Q: Which surface of ribonuclease VapC, a bacterial protein, does this nanobody cover, and what is that surface like?
Target sequence: MIVLDTSVISEIFRPSPEPRVVEWLVSLTGDVAITSIALAELLAGVRRLPDGRRKDELAQRIGEAIAPYRGSRSVLAFDDDAAERYAEVLVSREAAGAPVGTAEAQIAAICLAHGATCATRNVKDFQHTGVELVDPWKGDA
Starting nanobody: QVQLVESGGGLVQAGGSLRLSCAASGSIKNFFAMGWYRQAPGKQRELVAAILMNVVYFYADSVKGRFTLSRDNAKNTVYLQMNSLKPEDTAVYYCNVRSPSSYWGQGTQVTVSS

Here is the predicted structure of the unmutated complex.
């Protein structure tokens, strides 16, 4: 299972997405999911835009892209198993002397609970969490 | 299980046009990705164009402005309109869809003469 973090999902909606990232996404052969945390970040980001055409168009595009996954097991919740992994993540990052943001720790915890690899541009934000990482921009696909 | 059948390939003069079709045996709505790859003799298969998450259209730099990807959900068909064809576009073209398994067509030959 590959979990896409917010940085990877957001790239798809840019006017000119990085070709290497798109090629990597098209090449995926296993299950693809997002976290409820990444979904919340996307929806909040749209709501923060000034009212107008850009906001309306982006909201529609994100809604269309996500709609197939809302009715499936491809949006992963922060549940009680993820809460146990979250405690492990916090302790591991503290031991490494590398503070972690709440959203990153929650995403890592969800990935650990599912045995998933996390695809992210921000590999440093997830180091020492125990989660398997892939950076689609590096061409290590 | 999805089966894909490509058609519309052939021989065409440089500067000409072809329209490739990919008919699916089932619904193509809500695939994670769908599109076209090509493979020239002695070369690796390369991505030509794709629809990602229903809303993002991607084109390789070599085909931007010349090729247009589209779909007809009622016919479960994906199209590649190829305009201003060049000899370097000569290849076998493969349709691909992904949801979550990857499905490939048999390929259709496109040959562009100078």
């Amino acid at each position: 299972m590959i979990v896409l973090d917010t940085s990877v999902i957001s790239e798809i909606f840019r006017p000119s997405p990085e070709p290497r990232v798109v090629e990597w996404l098209v090449s995926l052969t296993g299950d693809v999911a997002i976290t409820s945390i990444a979904l919340a970040e996307l929806l909040a980001g749209v709501r923060r835009l000034p009212d107008g055409r850009r906001k309306d168009e982006l909201a529609q595009r994100i809604g269309e892209a996500i709609a197939p996954y809302r009715g499936s097991r491809s949006v992963l919740a922060f549940d009680d198993d993820a809460a146990e992994r979250y405690a492990e993540v916090l302790v591991s990052r503290e031991a490494a002397g590398a503070p972690v943001g709440t959203a990153e720790a929650q995403i890592a915890a969800i990935c650990l609970a599912h045995g998933a690899t996390c695809a992210t541009r921000n590999v440093k934000d997830f180091q020492h969490t125990g989660v398997e990482l892939v950076d689609p921009w590096k061409g290590d696909a | 299980q999805v089966q894909l059948v490509e058609s519309g390939g052939g021989l065409v003069q440089a500067g000409g046009s072809l329209r490739l079709s990919c008919a699916a045996s089932g619904s193509i709505k809500n695939f994670f990705a769908m599109g076209w790859y090509r493979q020239a003799p002695g070369k690796q298969r390369e991505l030509v164009a794709a629809i990602l998450m229903n809303v993002v259209y991607f084109y390789a730099d070599s085909v931007k402005g010349r090729f247009t990807l589209s779909r007809d959900n009622a016919k479960n068909t994906v199209y590649l309109q190829m305009n201003s064809l060049k000899p370097e576009d000569t290849a076998v073209y493969y349709c691909n869809v992904r949801s979550p398994s990857s499905y490939w067509g048999q390929g259709t030959q496109v040959t562009v003469s100078s």

A: It covers a mostly nonpolar patch built from helices and the loop after them. The target's Ile12, Val22, Leu25 and Val26 supply much of the greasy surface, with Ala65, Pro68 and Tyr69 alongside. Glu23 and Glu64 add negative charge, and the loop at Leu28 and Thr29 offers exposed backbone. CDR2 of the binder lies across the helices, CDR1 sits near the target's Leu25 and Val32, and Arg98 in CDR3 reaches the loop. Nothing here rests on measured binding: the structures and the effects are all computed.

Q: The first step joins two substitutions in and just after CDR1, F31A + M34I. Neither Phe31 nor Met34 has a steady contact with the target. What happens?

A: The pair is predicted to be advantageous, and it becomes the baseline. Ala31 and Ile34 don't touch the target steadily either, so the contacts don't explain the gain. Nor can it be divided between the two, because they were only tried together.

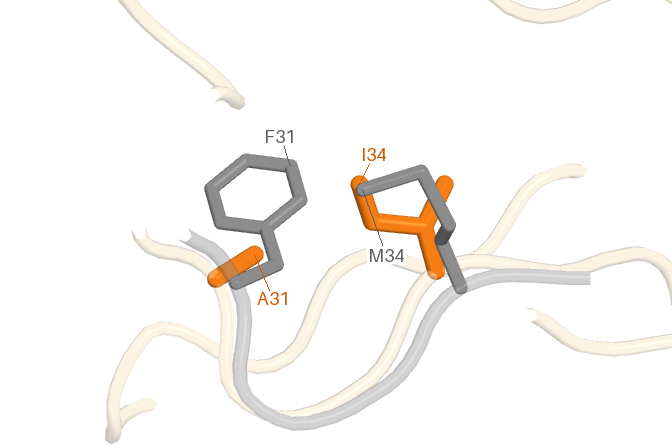
F31A + M34I, with the old side chains in gray and the new ones in orange; no target residue, which would be blue, is close enough to be drawn. Here and below, any dashes link polar atoms that lie close in one sampled model; the discussion ignores those that don't recur across predictions.

Q: Next is V56K. Val56 is in CDR2, against the target's Ile12 and Val22. How does lysine do there?

A: Predicted affinity falls sharply, so the baseline keeps Val56. Lys56 still lies along Val22 but loses Ile12. Nearby, the binder's Val55 loses its backbone hydrogen bond to the target's Arg61, and Phe58 loses Pro19. A likely reason is that a charged side chain suits this nonpolar patch poorly.

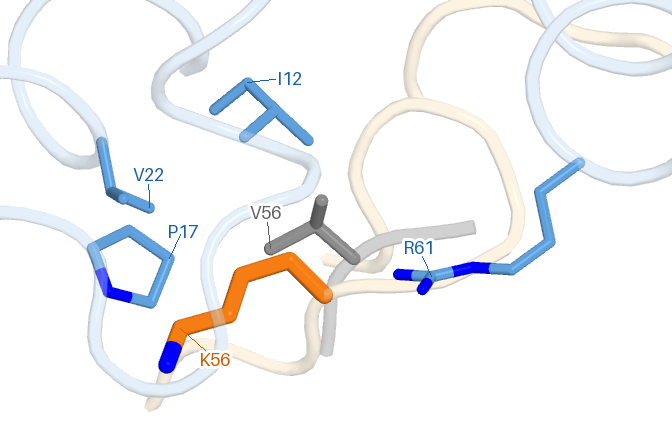
V56K beside the target's Ile12, Pro17, Val22 and Arg61.

Q: What about R98I in CDR3? The Arg98 side chain hydrogen-bonds to the backbone of the target's Leu28 and rests against Leu28 and Thr29.

A: This one is predicted to be severely damaging and is not carried forward. Ile98 turns to the target's Val26 instead. The binder's Tyr37 picks up a hydrogen bond to the Val26 backbone, but Val55 loses its bond to Arg61. Isoleucine's side chain cannot hydrogen-bond, which probably matters beside exposed loop backbone.

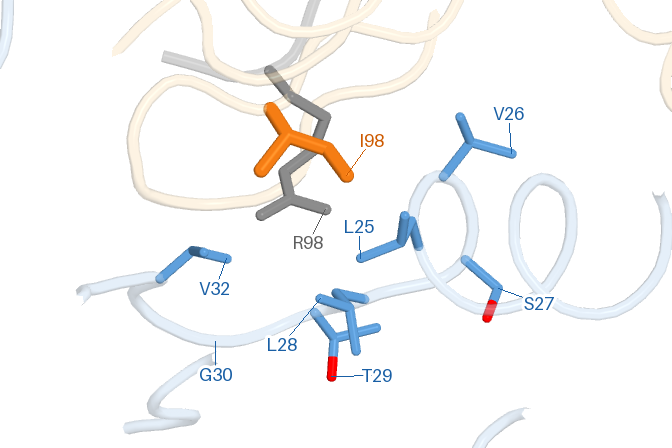
R98I near the target's Val26, Leu28 and Thr29.

Q: The next step changes two places at once, L52G + R98K. Leu52 in CDR2 touches the target's Val22, Leu25 and Val26, and Arg98 is as before. Does the pair hold up?

A: The model ranks it far lower, and the baseline is unchanged. Gly52 has no steady contact with the target, while Lys98 hydrogen-bonds to the backbone of both Val26 and Leu28. The lost nonpolar side chain at 52 may be part of the problem. Still, the binder also shifts in its predicted position, and the pair doesn't show how much each substitution contributes.

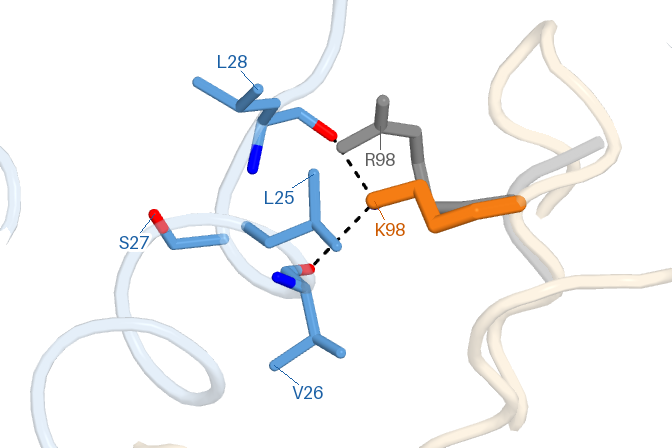
R98K near the target's Val26 and Leu28, with the old binder laid onto the new pose.

Q: Now V55A, also in CDR2. Val55 makes a backbone hydrogen bond to the target's Arg61 and sits against Arg61 and Ala65. Is alanine enough?

A: No, binding is predicted to weaken greatly, and Val55 stays in the baseline. Ala55 keeps only a faint contact with Arg61, and the backbone bond is gone. The binder's Phe32 gains the target's Leu4, without making up the difference. Alanine is probably too small to fill this spot.

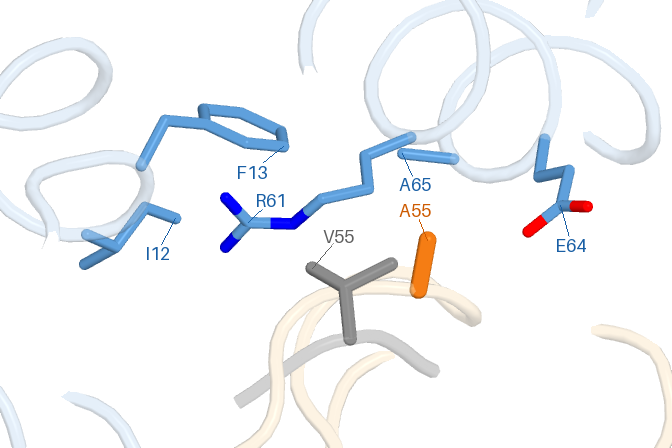
V55A beside the target's Arg61, Glu64 and Ala65.

Q: Position 98 comes up again, this time as R98N. What does a shorter, uncharged, polar side chain do there?

A: It is more likely to bind, by the model, and Asn98 joins the baseline. Its side chain hydrogen-bonds to the backbone of the target's Val26 as well as Leu28, though it gives up Arg98's packing against Leu28 and Thr29. The binder's Pro100 also gains a backbone-to-backbone bond with Gly30. A compact polar group seems to suit this stretch of loop backbone.

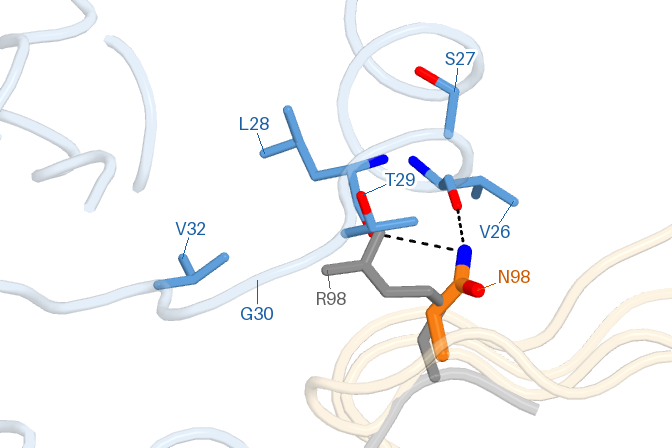
R98N near the target's Val26, Leu28 and Gly30.

Q: S101G is next, still in CDR3. Ser101 has no steady contact with the target. Does glycine change anything?

A: It is predicted to be tolerated, with no clear gain, so the baseline keeps Ser101. Gly101 forms a backbone-to-backbone hydrogen bond with the target's Thr29, and the binder's Ser102 moves against Thr29. Meanwhile Pro100 loses its bond with Gly30. These changes may roughly cancel.

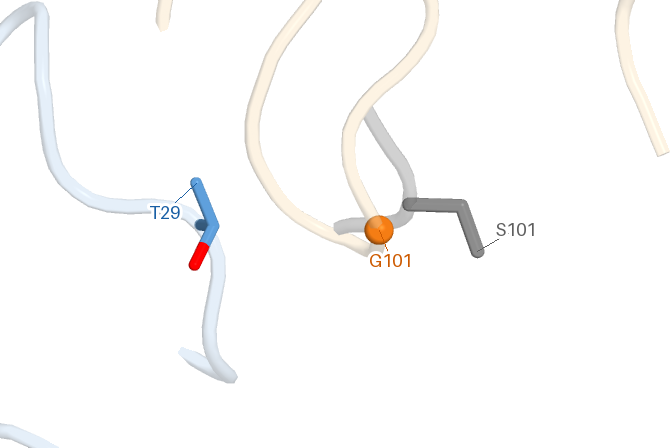
S101G beside the target's Thr29.

Q: Then a double step, F58N + N98F. Phe58 in CDR2 covers the target's Pro19, Val22 and Glu23, while Asn98 holds the backbone of Val26 and Leu28. What if the aromatic and the polar residue trade places?

A: Predicted affinity drops steeply, and neither substitution is kept. The model doesn't settle on a reliable arrangement for the new side chains, so there are no new contacts to interpret. The step removes both an aromatic contact and a hydrogen-bonding side chain, and either loss, or both, could be responsible.

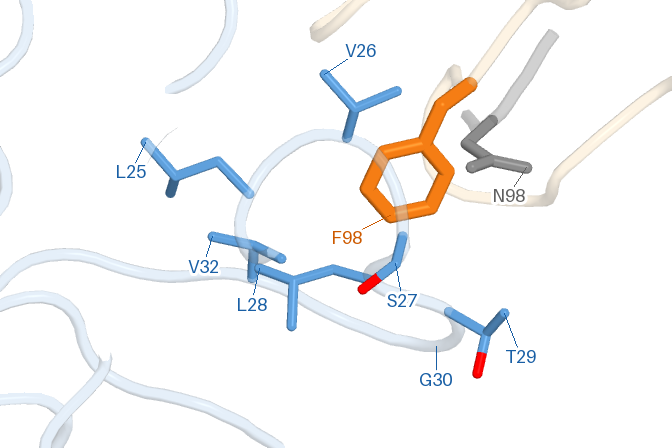
N98F near the target's Val26, Leu28 and Thr29.

Q: Another pair follows, F32Y + L52P. Phe32 in CDR1 touches the target's Leu25, Leu28, Val32 and Tyr69, and Leu52 touches Leu25 and Val26. How does it rank?

A: Much lower than the baseline, which stays as it is. Tyr32 gains a hydrogen bond to the target's Ser72 and reaches Pro68, but it loses Leu25 and Leu28. Pro52 swaps Leu25 and Val26 for Ile12 and Val22. One plausible reason is the reduced nonpolar contact around Leu25, which both positions gave up. The pair cannot show which substitution does more harm.

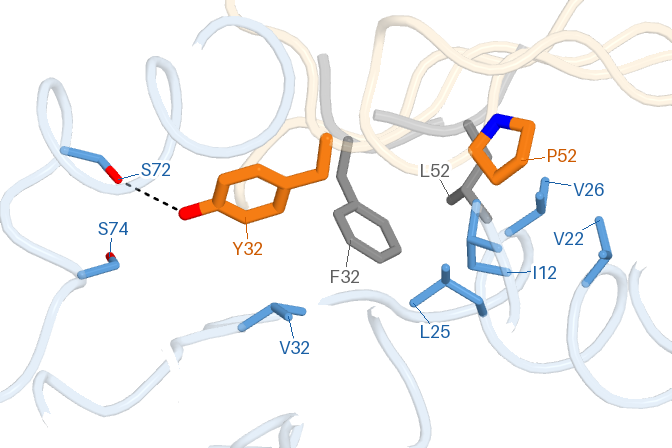
F32Y + L52P near the target's Val22, Leu25, Val26 and Ser72.

Q: Here is position 52 alone, as L52K. Can lysine replace leucine?

A: The substitution is predicted to be highly damaging, and Leu52 remains. Lys52 hydrogen-bonds to the backbone of the target's Val26 and Leu28, and the binder's Asn54 gains contact with Glu64. But the binder shifts in the model, and its Ala33 and Ala50 both lose Val26. The new polar contacts apparently don't repay placing a charge in a nonpolar site.

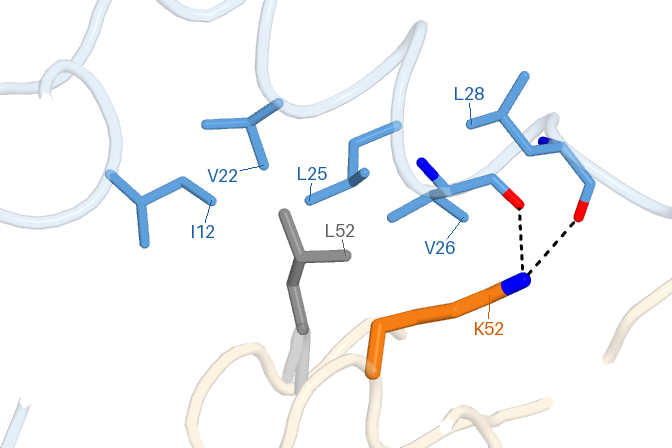
L52K near the target's Leu25, Val26 and Leu28.

Q: The next step is F32L + V55Y. That puts a smaller nonpolar side chain in CDR1 and a larger aromatic one in CDR2. What is the result?

A: The pair is far less likely to bind, by the model, and the baseline is untouched. Leu32 is left with only weak contact with the target's Leu25, Leu28 and Tyr69. Tyr55 hydrogen-bonds to Glu64 but loses Ala65 and the backbone bond to Arg61. Tyrosine may be too bulky for the place valine fills, but the two effects aren't separated here.

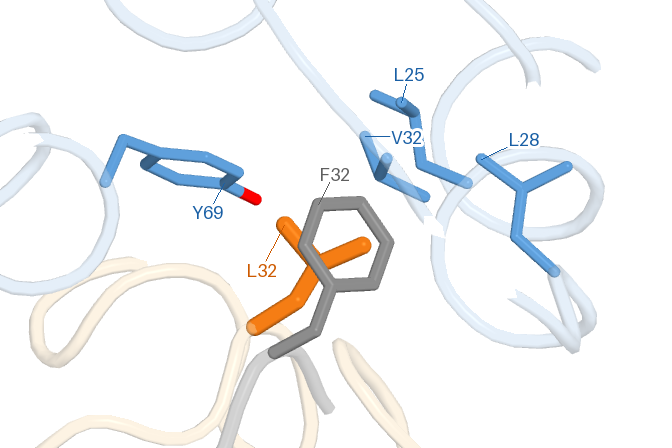
F32L near the target's Leu25, Leu28, Val32 and Tyr69.

Q: And L52M, which keeps position 52 nonpolar and unbranched near the backbone?

A: No real change is predicted, so the baseline keeps leucine. Met52 still meets the target's Leu25 and Val26 and adds Val22. Methionine is close to leucine in size and is also nonpolar, which probably explains the even result.

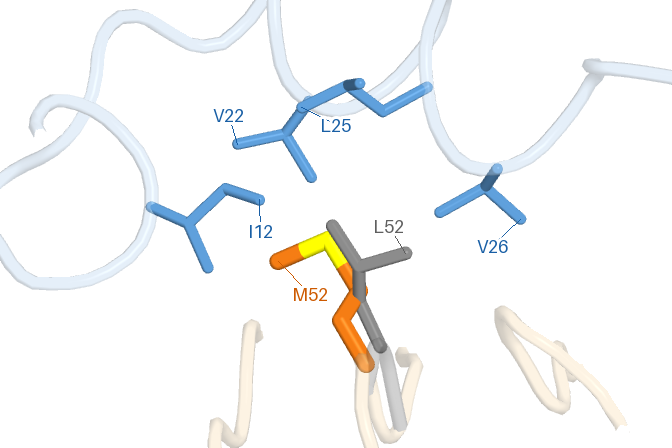
L52M near the target's Val22, Leu25 and Val26.

Q: L52I + S102Q comes next. Ser102, in CDR3, has only a slight contact with the target's Thr29. Does this pair shift the ranking?

A: It ranks about level with the baseline and isn't adopted. Ile52 keeps Val26 but loses Leu25, while Gln102 settles more fully against Thr29. The binder's Asn98 also gains a hydrogen bond to the Leu25 backbone, and Ala50 loses Val26. Gains and losses may offset each other, though the pair could hide opposite effects.

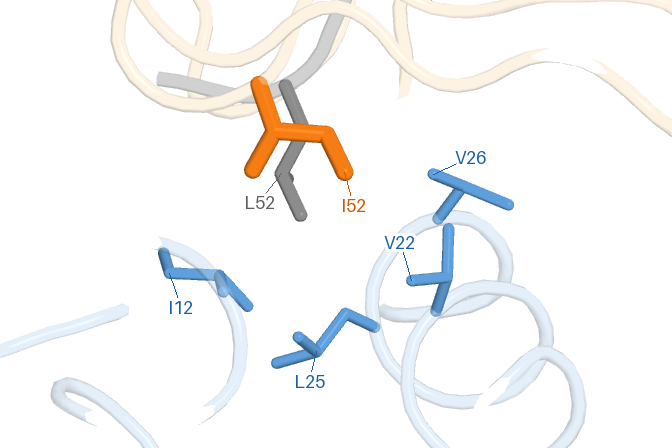
L52I near the target's Leu25 and Val26.

Q: F32V now tests position 32 alone. What does losing the aromatic ring do?

A: Little, according to the model: the substitution is predicted to be tolerated, and Phe32 stays. Val32 keeps the target's Leu25 and Val32 but gives up Leu28 and Tyr69. The binder's Leu52 moves from Val26 to Ile12, and Asn98 gains contacts at Leu25 and Val26. A smaller nonpolar side chain seems adequate here, so an aromatic ring doesn't look essential.

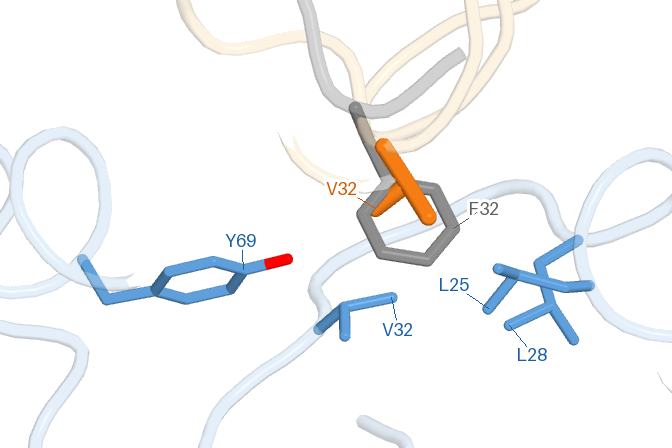
F32V near the target's Leu25, Leu28, Val32 and Tyr69.

Q: L52V shortens the side chain at position 52. Does that cost anything?

A: Predicted affinity stays about where it was, and the baseline again keeps Leu52. Val52 makes only light contact with the target's Ile12, Val22 and Val26, and loses Leu25. The thinner contacts would suggest a loss, so they don't account for the result. Valine does at least keep the site nonpolar.

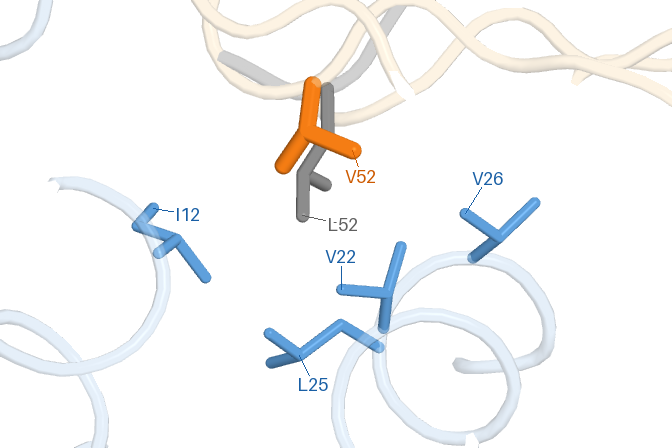
L52V near the target's Val22, Leu25 and Val26.

Q: Finally, V56L returns to position 56, where Val56 now touches only the target's Ile12. What does a larger nonpolar side chain do?

A: It is predicted to strengthen binding, and Leu56 enters the baseline. The new side chain reaches Pro17 and Val22 as well as Ile12. Elsewhere, Asn98 gains Leu28 and Ser102 gains Thr29, while Leu52 trades Val26 for Ile12 and Pro100 loses its bond with Gly30. The extra nonpolar reach of leucine is the likeliest reason for the gain.

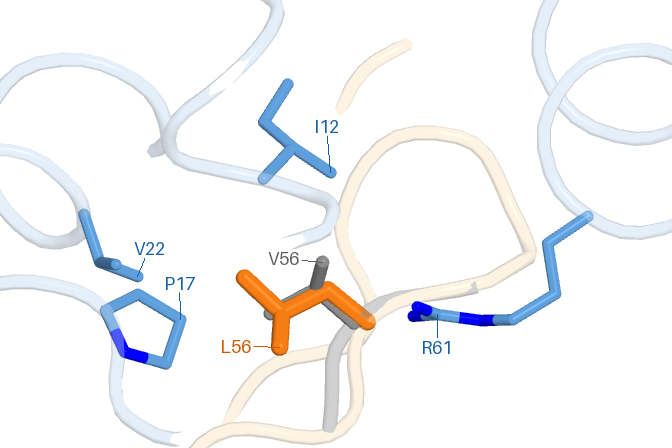
V56L beside the target's Ile12, Pro17 and Val22.

Q: Where does that leave the design overall?

A: The best design is the one with Leu56. It carries F31A, M34I, V56L and R98N, and it is predicted to bind far better than the starting nanobody.
Final nanobody: QVQLVESGGGLVQAGGSLRLSCAASGSIKNAFAIGWYRQAPGKQRELVAAILMNVLYFYADSVKGRFTLSRDNAKNTVYLQMNSLKPEDTAVYYCNVNSPSSYWGQGTQVTVSS

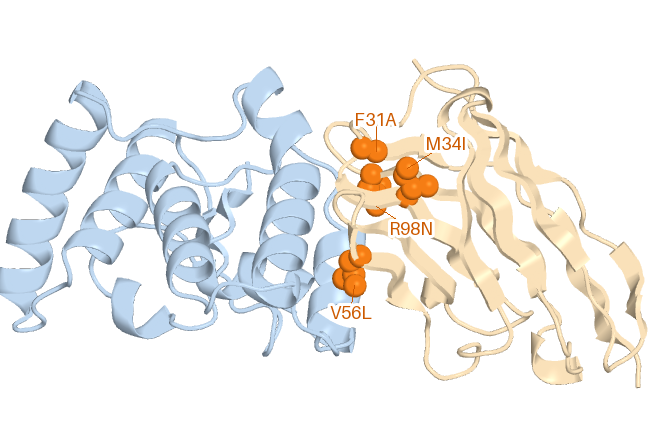
The whole final complex, with the target in pale blue, the binder in pale orange and the side chains that differ from the start as orange spheres.

Q: So what does this target want from a binder?

A: The predictions favor a nonpolar CDR2 over the target's helices, with a small polar contact at the loop. At position 56, leucine does better than valine, and lysine does far worse. Position 55 favors valine: alanine alone is costly, and tyrosine also fails, though only alongside F32L. At position 52, leucine, methionine and valine rank about equally, and isoleucine is tolerated together with S102Q. Lysine is best avoided there; glycine and proline are doubtful, since each was tried only in a losing pair.

Position 98 favors asparagine over arginine, with side-chain hydrogen bonds to the target's loop backbone. Isoleucine is poor there, while lysine and phenylalanine failed only in pairs. Position 32 accepts phenylalanine or valine, and the failed pairs leave leucine and tyrosine unresolved. Phe58 covers Pro19, Val22 and Glu23 and is worth keeping, though its one replacement came with N98F. Ala33, Leu47 and Ala50 all meet Val26 in the final model, but were never varied. Substitutions away from the contacts can matter too, as F31A + M34I suggests, even though the contacts don't show why.